Substitutions in a minibinder against SsgA

The target was the sporulation and cell division protein SsgA: MYVTLEVSTGAQLLTPGGSRPIPVTLRYTSSDPLAVHLGFPSHVTLDGKAATWAFARELLTEGLVRATGAGSVCVRPEGSFHTVVELSAPQGMARLRFATEVLRRFLTRAHSVVAPGEEAVDVELDHDLMALFGDRT

The starting binder was: NNFNWRQLPAKDGKMSPEKAEILIQYLLKNLKEEYGENGSEEIKEKIKKVEELFREYVRKYLEEKFKESDEVLEEIKDVFMEIFELIANQ

Here is the predicted structure of the unmutated complex.
Amino acid sequence: MYVTLEVSTGAQLLTPGGSRPIPVTLRYTSSDPLAVHLGFPSHVTLDGKAATWAFARELLTEGLVRATGAGSVCVRPEGSFHTVVELSAPQGMARLRFATEVLRRFLTRAHSVVAPGEEAVDVELDHDLMALFGDRT
Amino acid sequence: NNFNWRQLPAKDGKMSPEKAEILIQYLLKNLKEEYGENGSEEIKEKIKKVEELFREYVRKYLEEKFKESDEVLEEIKDVFMEIFELIANQ
Repeated sequence: MYVTLEVSTGAQLLTPGGSRPIPVTLRYTSSDPLAVHLGFPSHVTLDGKAATWAFARELLTEGLVRATGAGSVCVRPEGSFHTVVELSAPQGMARLRFATEVLRRFLTRAHSVVAPGEEAVDVELDHDLMALFGDRT
Repeated sequence: NNFNWRQLPAKDGKMSPEKAEILIQYLLKNLKEEYGENGSEEIKEKIKKVEELFREYVRKYLEEKFKESDEVLEEIKDVFMEIFELIANQ
């Protein structure tokens, strides 16, 4: 049985001209145990369609305490109470500032769904690893 | 300024770049935990090689050099397989 955790929250979208609040959904599901998802409603996107970004759960966990990320998503603390998530794509980059405690509570709940280190028992993960390596023979 | 970008979807029905990054990071984490201090120097060197290639993969992808990013991803997979062979032969 798969379990889905979903938290509606807000973040500050940081721009050179300032910041503005946007709604964000935090999602974690046991069927995709390595990833967390950020959801953005249609009214905050340029094309008018809801968007979702997925990245490593461990990246978010580590990013609460130190700058973390060598990929398209970077997470770092900002002062004692905020965490910045940078999302990079060819079209550009977005920086989102979250209250750290919101992210910490979300991760505590996500770890209750699938504890760190228990991701490997999931059949979906085995299929994903096989797909990554393909027919390496 | 509005939120104006998306993670790109999977190409040709294959693994998306987002999923590939997550899986590569997962494998690197596990290898570093198990072999980062106690592995042979060859294994440690190959783990560092994967880390370098992962940064190159992301850079090529962000520069929209998608053919080159795909080639780097294939190299990452090859180096992982070399690491697994070294582990199996210990």

Every structure and binding change described here came from a computed prediction of the complex, and none was measured.

1. The first mutant carried Ala20→Ile in the binder's first helix; predicted binding was greatly enhanced. Alanine had made no steady contact, whereas isoleucine rested against target Leu132, so the larger hydrophobic side chain probably filled space that a methyl group could not. This mutant became the template for subsequent substitutions.

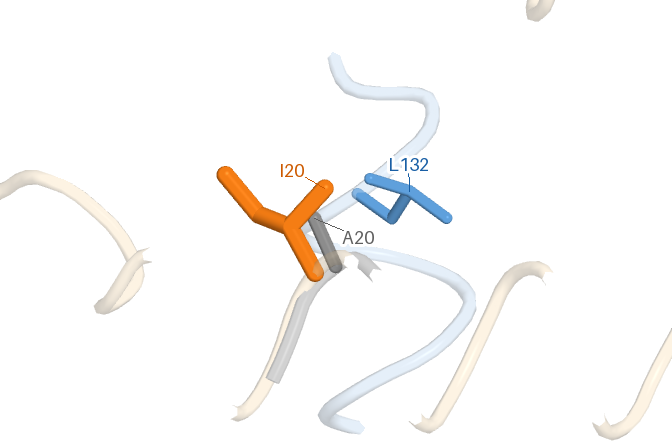
Ala20→Ile beside target Leu132, with the old side chain gray, the new one orange and the target blue. Throughout, dashed lines are the polar contacts of just the one model drawn; the discussion ignores those that don't recur across predictions.

2. For Phe3→Ile with Met15→His, both in the binder's opening loop, the prediction was little difference. Phe3 had touched target Leu13, Phe40, Val44 and Ala94; isoleucine kept only Ala94. His15 stayed against target Asp128 and Leu132, lost Ala131 and hydrogen-bonded to the Asp128 backbone. The two effects could not be separated, and the template stood.

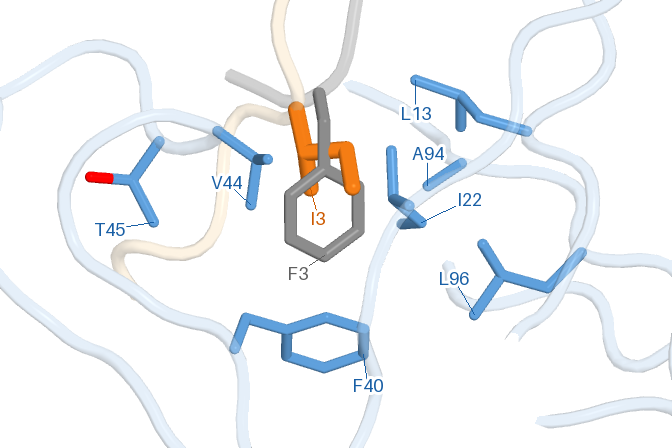
Phe3→Ile among target residues including Leu13, Phe40, Val44 and Ala94.

3. Leu8→Pro yielded a binder predicted to grip the target less firmly than the template did. Neither loop residue touched the target steadily, so contacts did not explain the loss. Proline may have restricted the loop's backbone unfavorably.

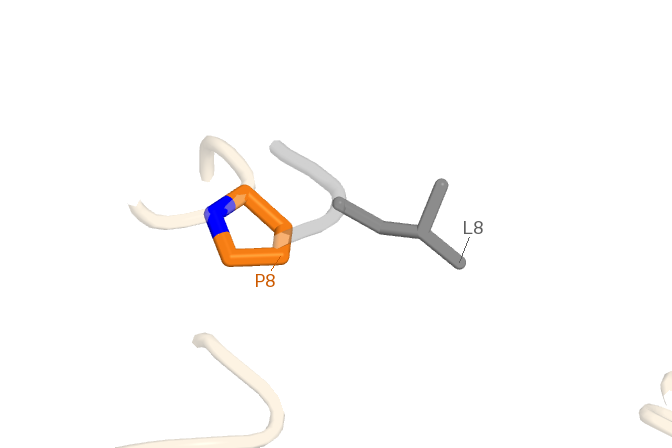
Leu8→Pro, with no target residue close enough to draw.

4. The Lys19→Ala mutant fell far below the template in predicted binding. From the first helix, lysine had formed salt bridges with target Asp32 and Asp128, and alanine reached neither. Removing a positive charge between two acids was the likely cause, although binder Phe3 and Asn4 also lost packing.

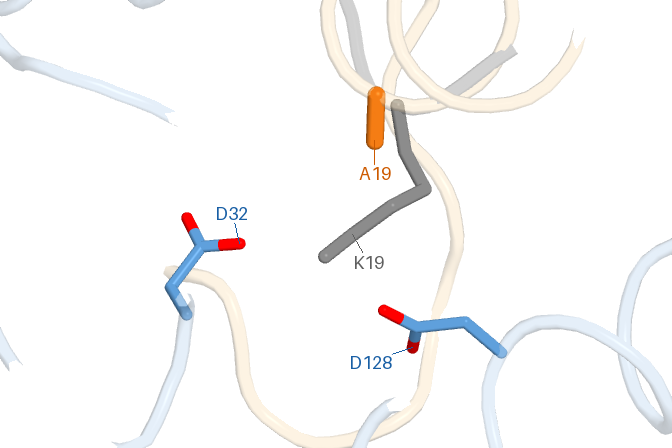
Lys19→Ala with target Asp32 and Asp128.

5. Judged against the template, the loop substitutions Arg6→Glu and Glu64→Lys diminished predicted binding. Arg6 had made a salt bridge with target Asp47 and hydrogen bonds with Ala50 and Gln91; glutamate lost these and put a negative charge near Asp47. Position 64 still touched target Pro90, now joined by binder Phe66. Repulsion was plausible, but this pair isolated neither substitution.

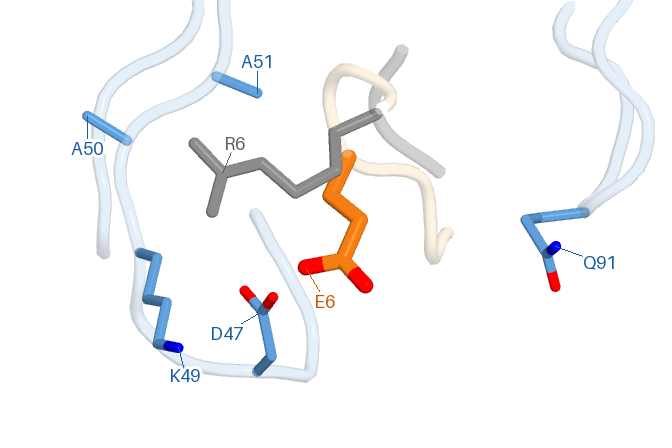
Arg6→Glu with target Asp47, Lys49, Ala50, Ala51 and Gln91.

6. This mutant carried Glu85→Asp in the third helix; modelled binding was essentially preserved. Neither acid had a steady partner on the target, which probably made the shortening harmless. The template was kept.

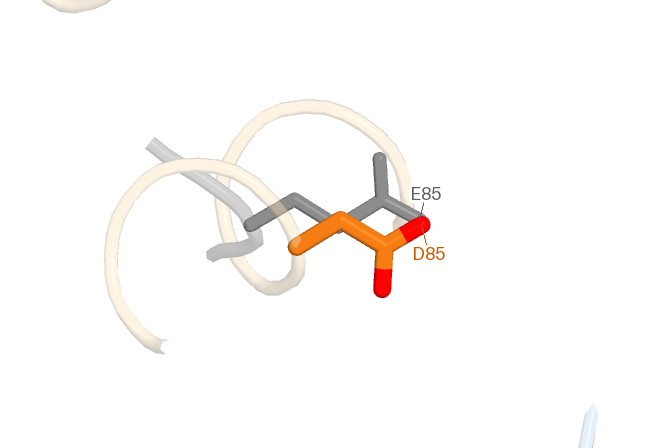
Glu85→Asp, with no target residue near enough to show.

7. For Phe3→Leu, the computed verdict was about the same as for the template, which stayed. Leucine retained target Leu13 and Phe40, gave up packing with Val44 and Ala94, and formed backbone-to-backbone hydrogen bonds with Val44 and Leu46. This loop position apparently did not require an aromatic ring.

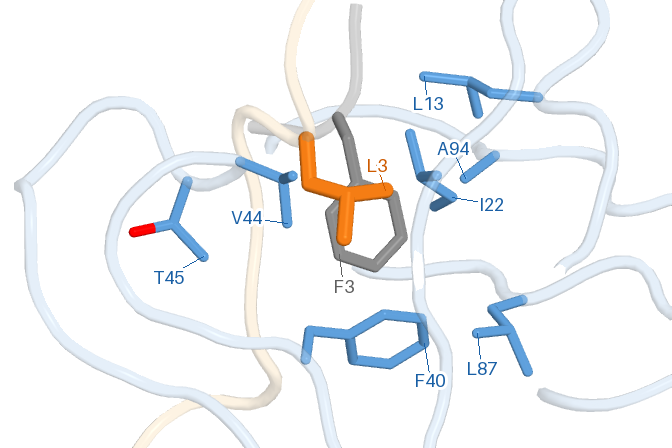
Phe3→Leu among target residues including Leu13, Phe40, Val44 and Ala94.

8. Leu62→His, in the second helix, gave a binder expected to hold the target far less firmly. Leucine had lain against target Ser88 and Ala89. Histidine kept Ser88 and hydrogen-bonded to target Ser72 but left Ala89, while binder Phe3, Leu23 and Tyr61 also lost packing. The polar bond seemed a poor exchange for leucine's hydrophobic fit.

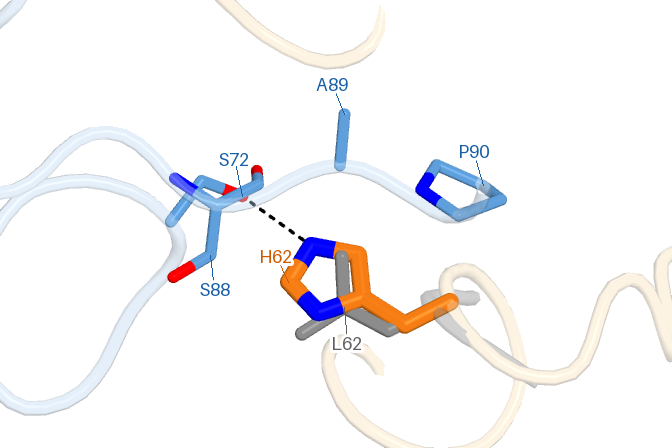
Leu62→His with target Ser72, Ser88, Ala89 and Pro90.

9. The Arg6→Gln mutant underperformed the template in predicted binding. Glutamine kept the backbone hydrogen bond to target Gln91 but lost the Asp47 salt bridge and the bond to Ala50. Since a neutral residue also cost something here, arginine's own interactions appeared to matter.

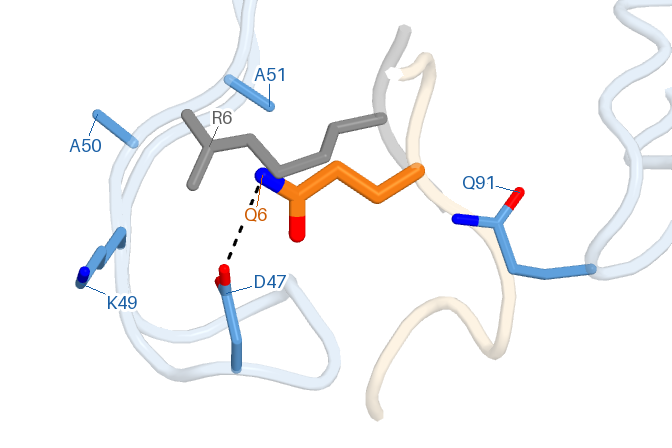
Arg6→Gln near target Asp47, Ala50 and Gln91.

10. Relative to the template, Asn2→Tyr weakened modelled binding. Asparagine, near the start of the opening loop, had no steady contact, while tyrosine leaned on target Leu46. That added contact left the decline unexplained.

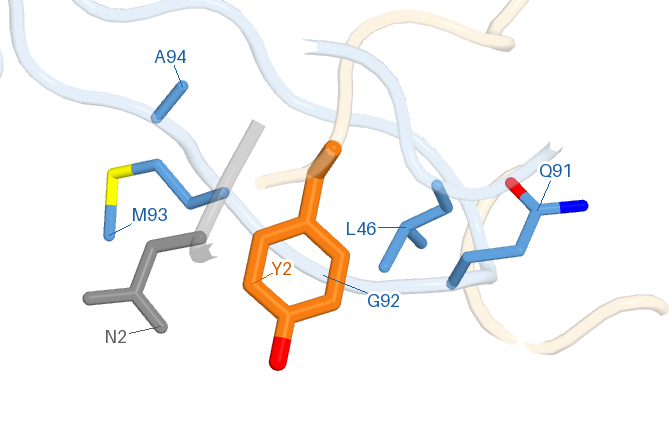
Asn2→Tyr near target Leu46, Gln91 and Met93, with the old binder laid onto the new pose.

11. With Arg6→Val, predicted binding was greatly diminished. Valine merely touched target Gln91, replacing arginine's polar bonds with Asp47, Ala50 and Gln91. Binder Phe3 also lost target Ala94, while binder Phe66 gained target Pro90. The drop exceeded those of the glutamine and glutamate mutants, perhaps because a short, branched side chain also suited the loop poorly.

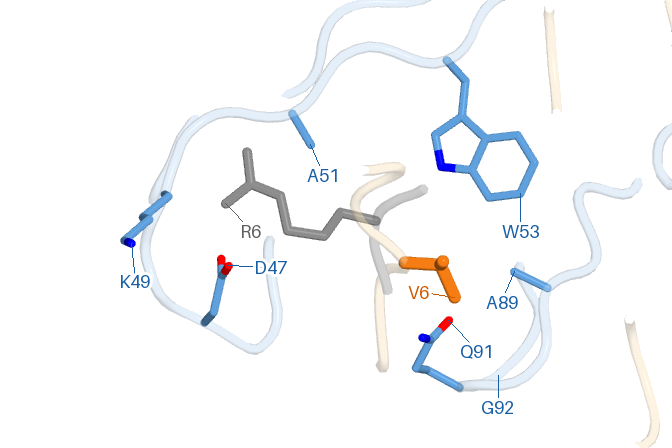
Arg6→Val near target Asp47, Trp53 and Gln91.

12. For Trp5→Tyr, the prediction was worse binding. This loop tryptophan had nestled against target Trp53, Leu87, Gln91 and Ala94. Tyrosine lay along target Gln91 through Ala94 and made a backbone hydrogen bond to Trp53, but no longer packed against Trp53 or Leu87. The smaller, more polar ring may have filled the site less well.

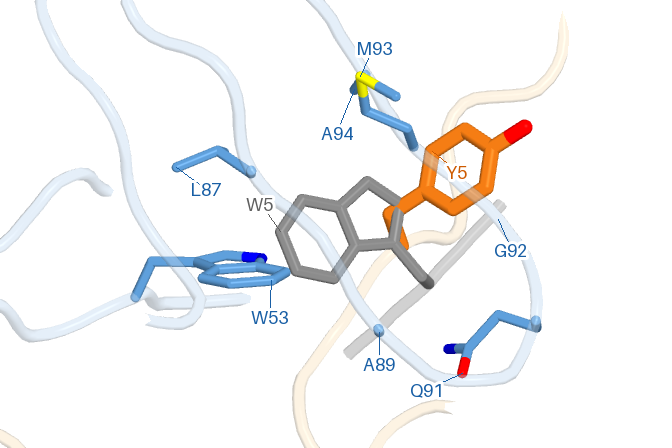
Trp5→Tyr among target residues including Trp53, Leu87, Gln91 and Ala94.

13. Glu74→Tyr, in the third helix, produced a looser predicted grip than the template's. Glutamate had held target Arg136 through a salt bridge and a backbone hydrogen bond; tyrosine only rested against it. Binder Lys77 no longer sat near that arginine's like charge, but this relief apparently did not repay the lost pairing.

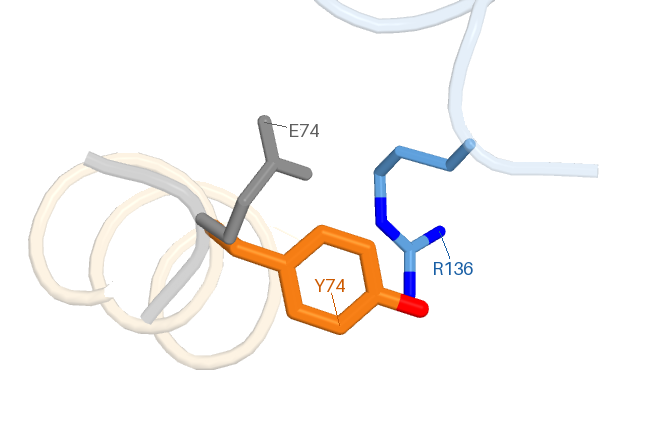
Glu74→Tyr with target Arg136.

14. The Tyr61→Leu mutant outperformed the template in computed binding and replaced it. Tyrosine, in the second helix, had pressed against target Pro90, which leucine only grazed. Elsewhere, binder Trp5 traded packing with target Trp53 for Gly92 and Met93, binder Gln7 gained a hydrogen bond to the target's Ala54 backbone, and binder Phe3 lost target Leu13. The benefit may therefore have come indirectly, as the opening loop resettled.

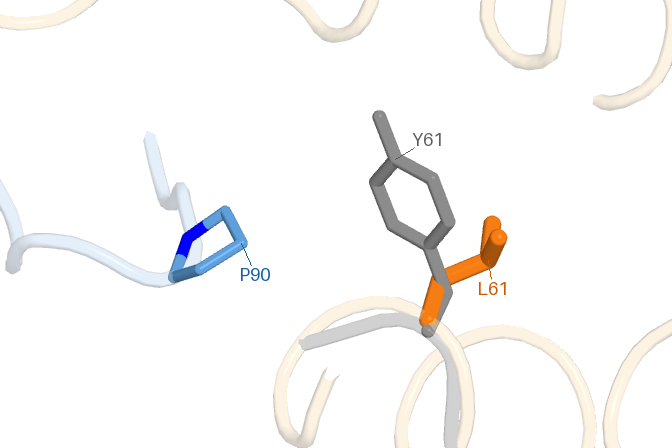
Tyr61→Leu with target Pro90.

15. Judged against the new template, Arg6→Glu with Phe80→Met reduced predicted binding. Glutamate again faced target Asp47 with a like charge, and lost arginine's contacts with Lys49, Ala50 and Ala51. In the third helix, methionine preserved the contact with target Phe133; elsewhere, binder Glu21 lost packing against target Ser72. Earlier mutants cast suspicion on position 6, though methionine was not tested alone.

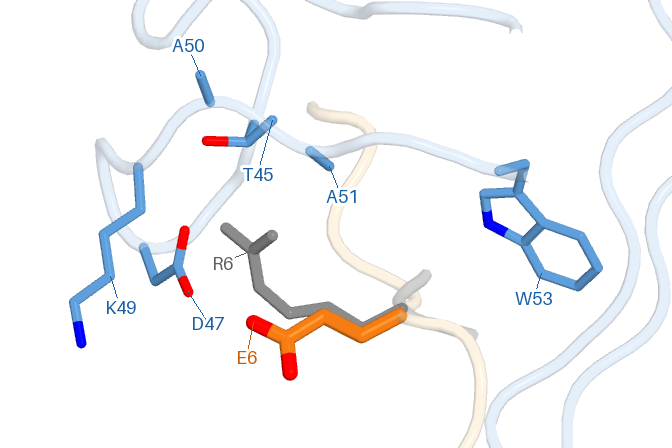
Arg6→Glu near target Asp47, Lys49, Ala50 and Ala51.

16. This mutant carried Glu21→Leu in the first helix; predicted binding fell sharply. Glutamate had hydrogen-bonded to both the side chain and backbone of target Ser72, which leucine's side chain could not do. The mutant could not be placed reliably on the target, however, so that explanation remained tentative.

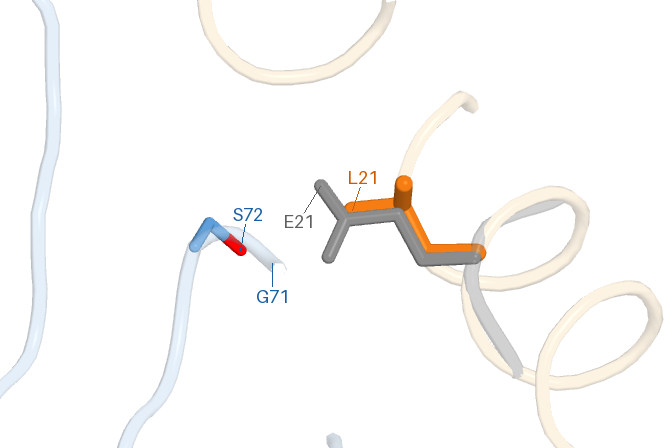
Glu21→Leu near target Gly71 and Ser72, with the mutant laid onto the template's pose.

17. For Phe54→Val, the computed call was no real difference, and the template stayed. In the second helix, valine kept target Ala70 but lost Gly71, and binder Trp5 lost target Gly92. A small hydrophobic side chain seemed sufficient against this target loop.

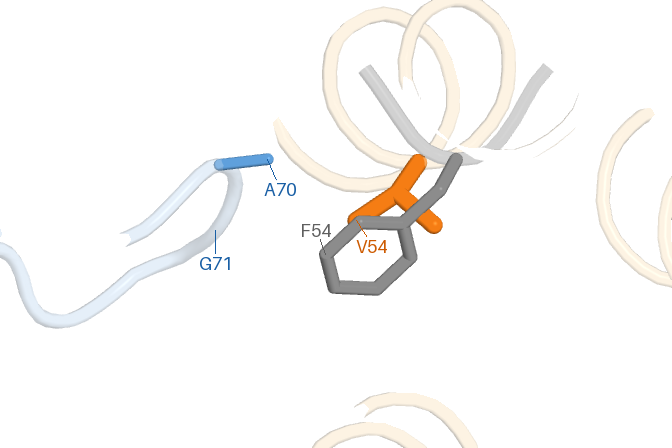
Phe54→Val with target Ala70 and Gly71.

18. Lys11→Arg with Glu18→Ala yielded a binder predicted to grip more firmly than the template, and both were kept. Loop position 11 had no steady contact before or after, and position 18, in the first helix, only brushed target Ala54 either way. The contacts did not account for the gain, and neither substitution could be credited alone.

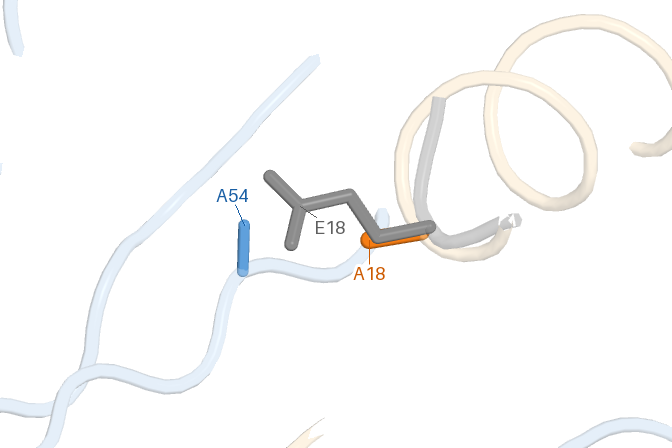
Glu18→Ala with target Ala54.

The best design combined Lys11→Arg, Glu18→Ala, Ala20→Ile and Tyr61→Leu, with a confidently modelled interface and far better predicted binding than the start: NNFNWRQLPARDGKMSPAKIEILIQYLLKNLKEEYGENGSEEIKEKIKKVEELFREYVRKLLEEKFKESDEVLEEIKDVFMEIFELIANQ

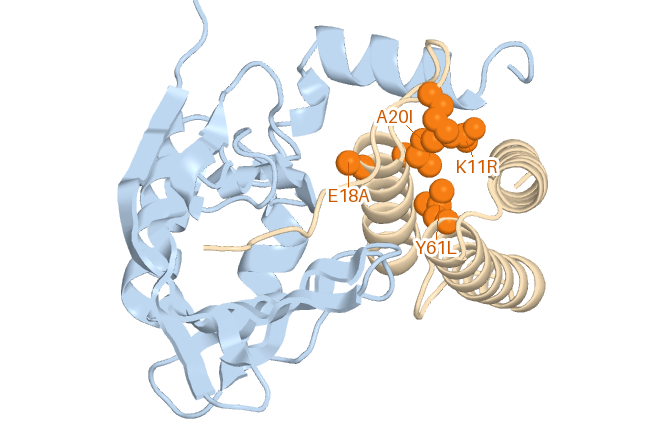
The final complex, with the target pale blue, the binder pale orange and side chains changed from the start as orange spheres.

The predictions favored a binder that matched the target's charges: Arg6 against target Asp47, Lys19 between target Asp32 and Asp128, and Glu74, alongside Asp78, against target Arg136. More tentatively, they favored a hydrogen-bonding Glu21 beside target Ser72.

They also favored hydrophobic side chains, including a large ring at binder position 5 and leucine at 62. Isoleucine beat alanine at 20, although its contact with target Leu132 did not persist in the final model, and leucine beat tyrosine at 61. Binder Leu23, Leu27, Phe80, Met81 and Phe84 covered the target's helical patch of Leu129, Leu132 and Phe133, though none was varied alone. Binder positions 3 and 54 accepted smaller hydrophobic residues.

The changes to avoid, by these predictions, were removing or reversing the paired charges at binder positions 6, 19 and 74, and placing tyrosine at 2 or 5, proline at 8, leucine at 21 or histidine at 62.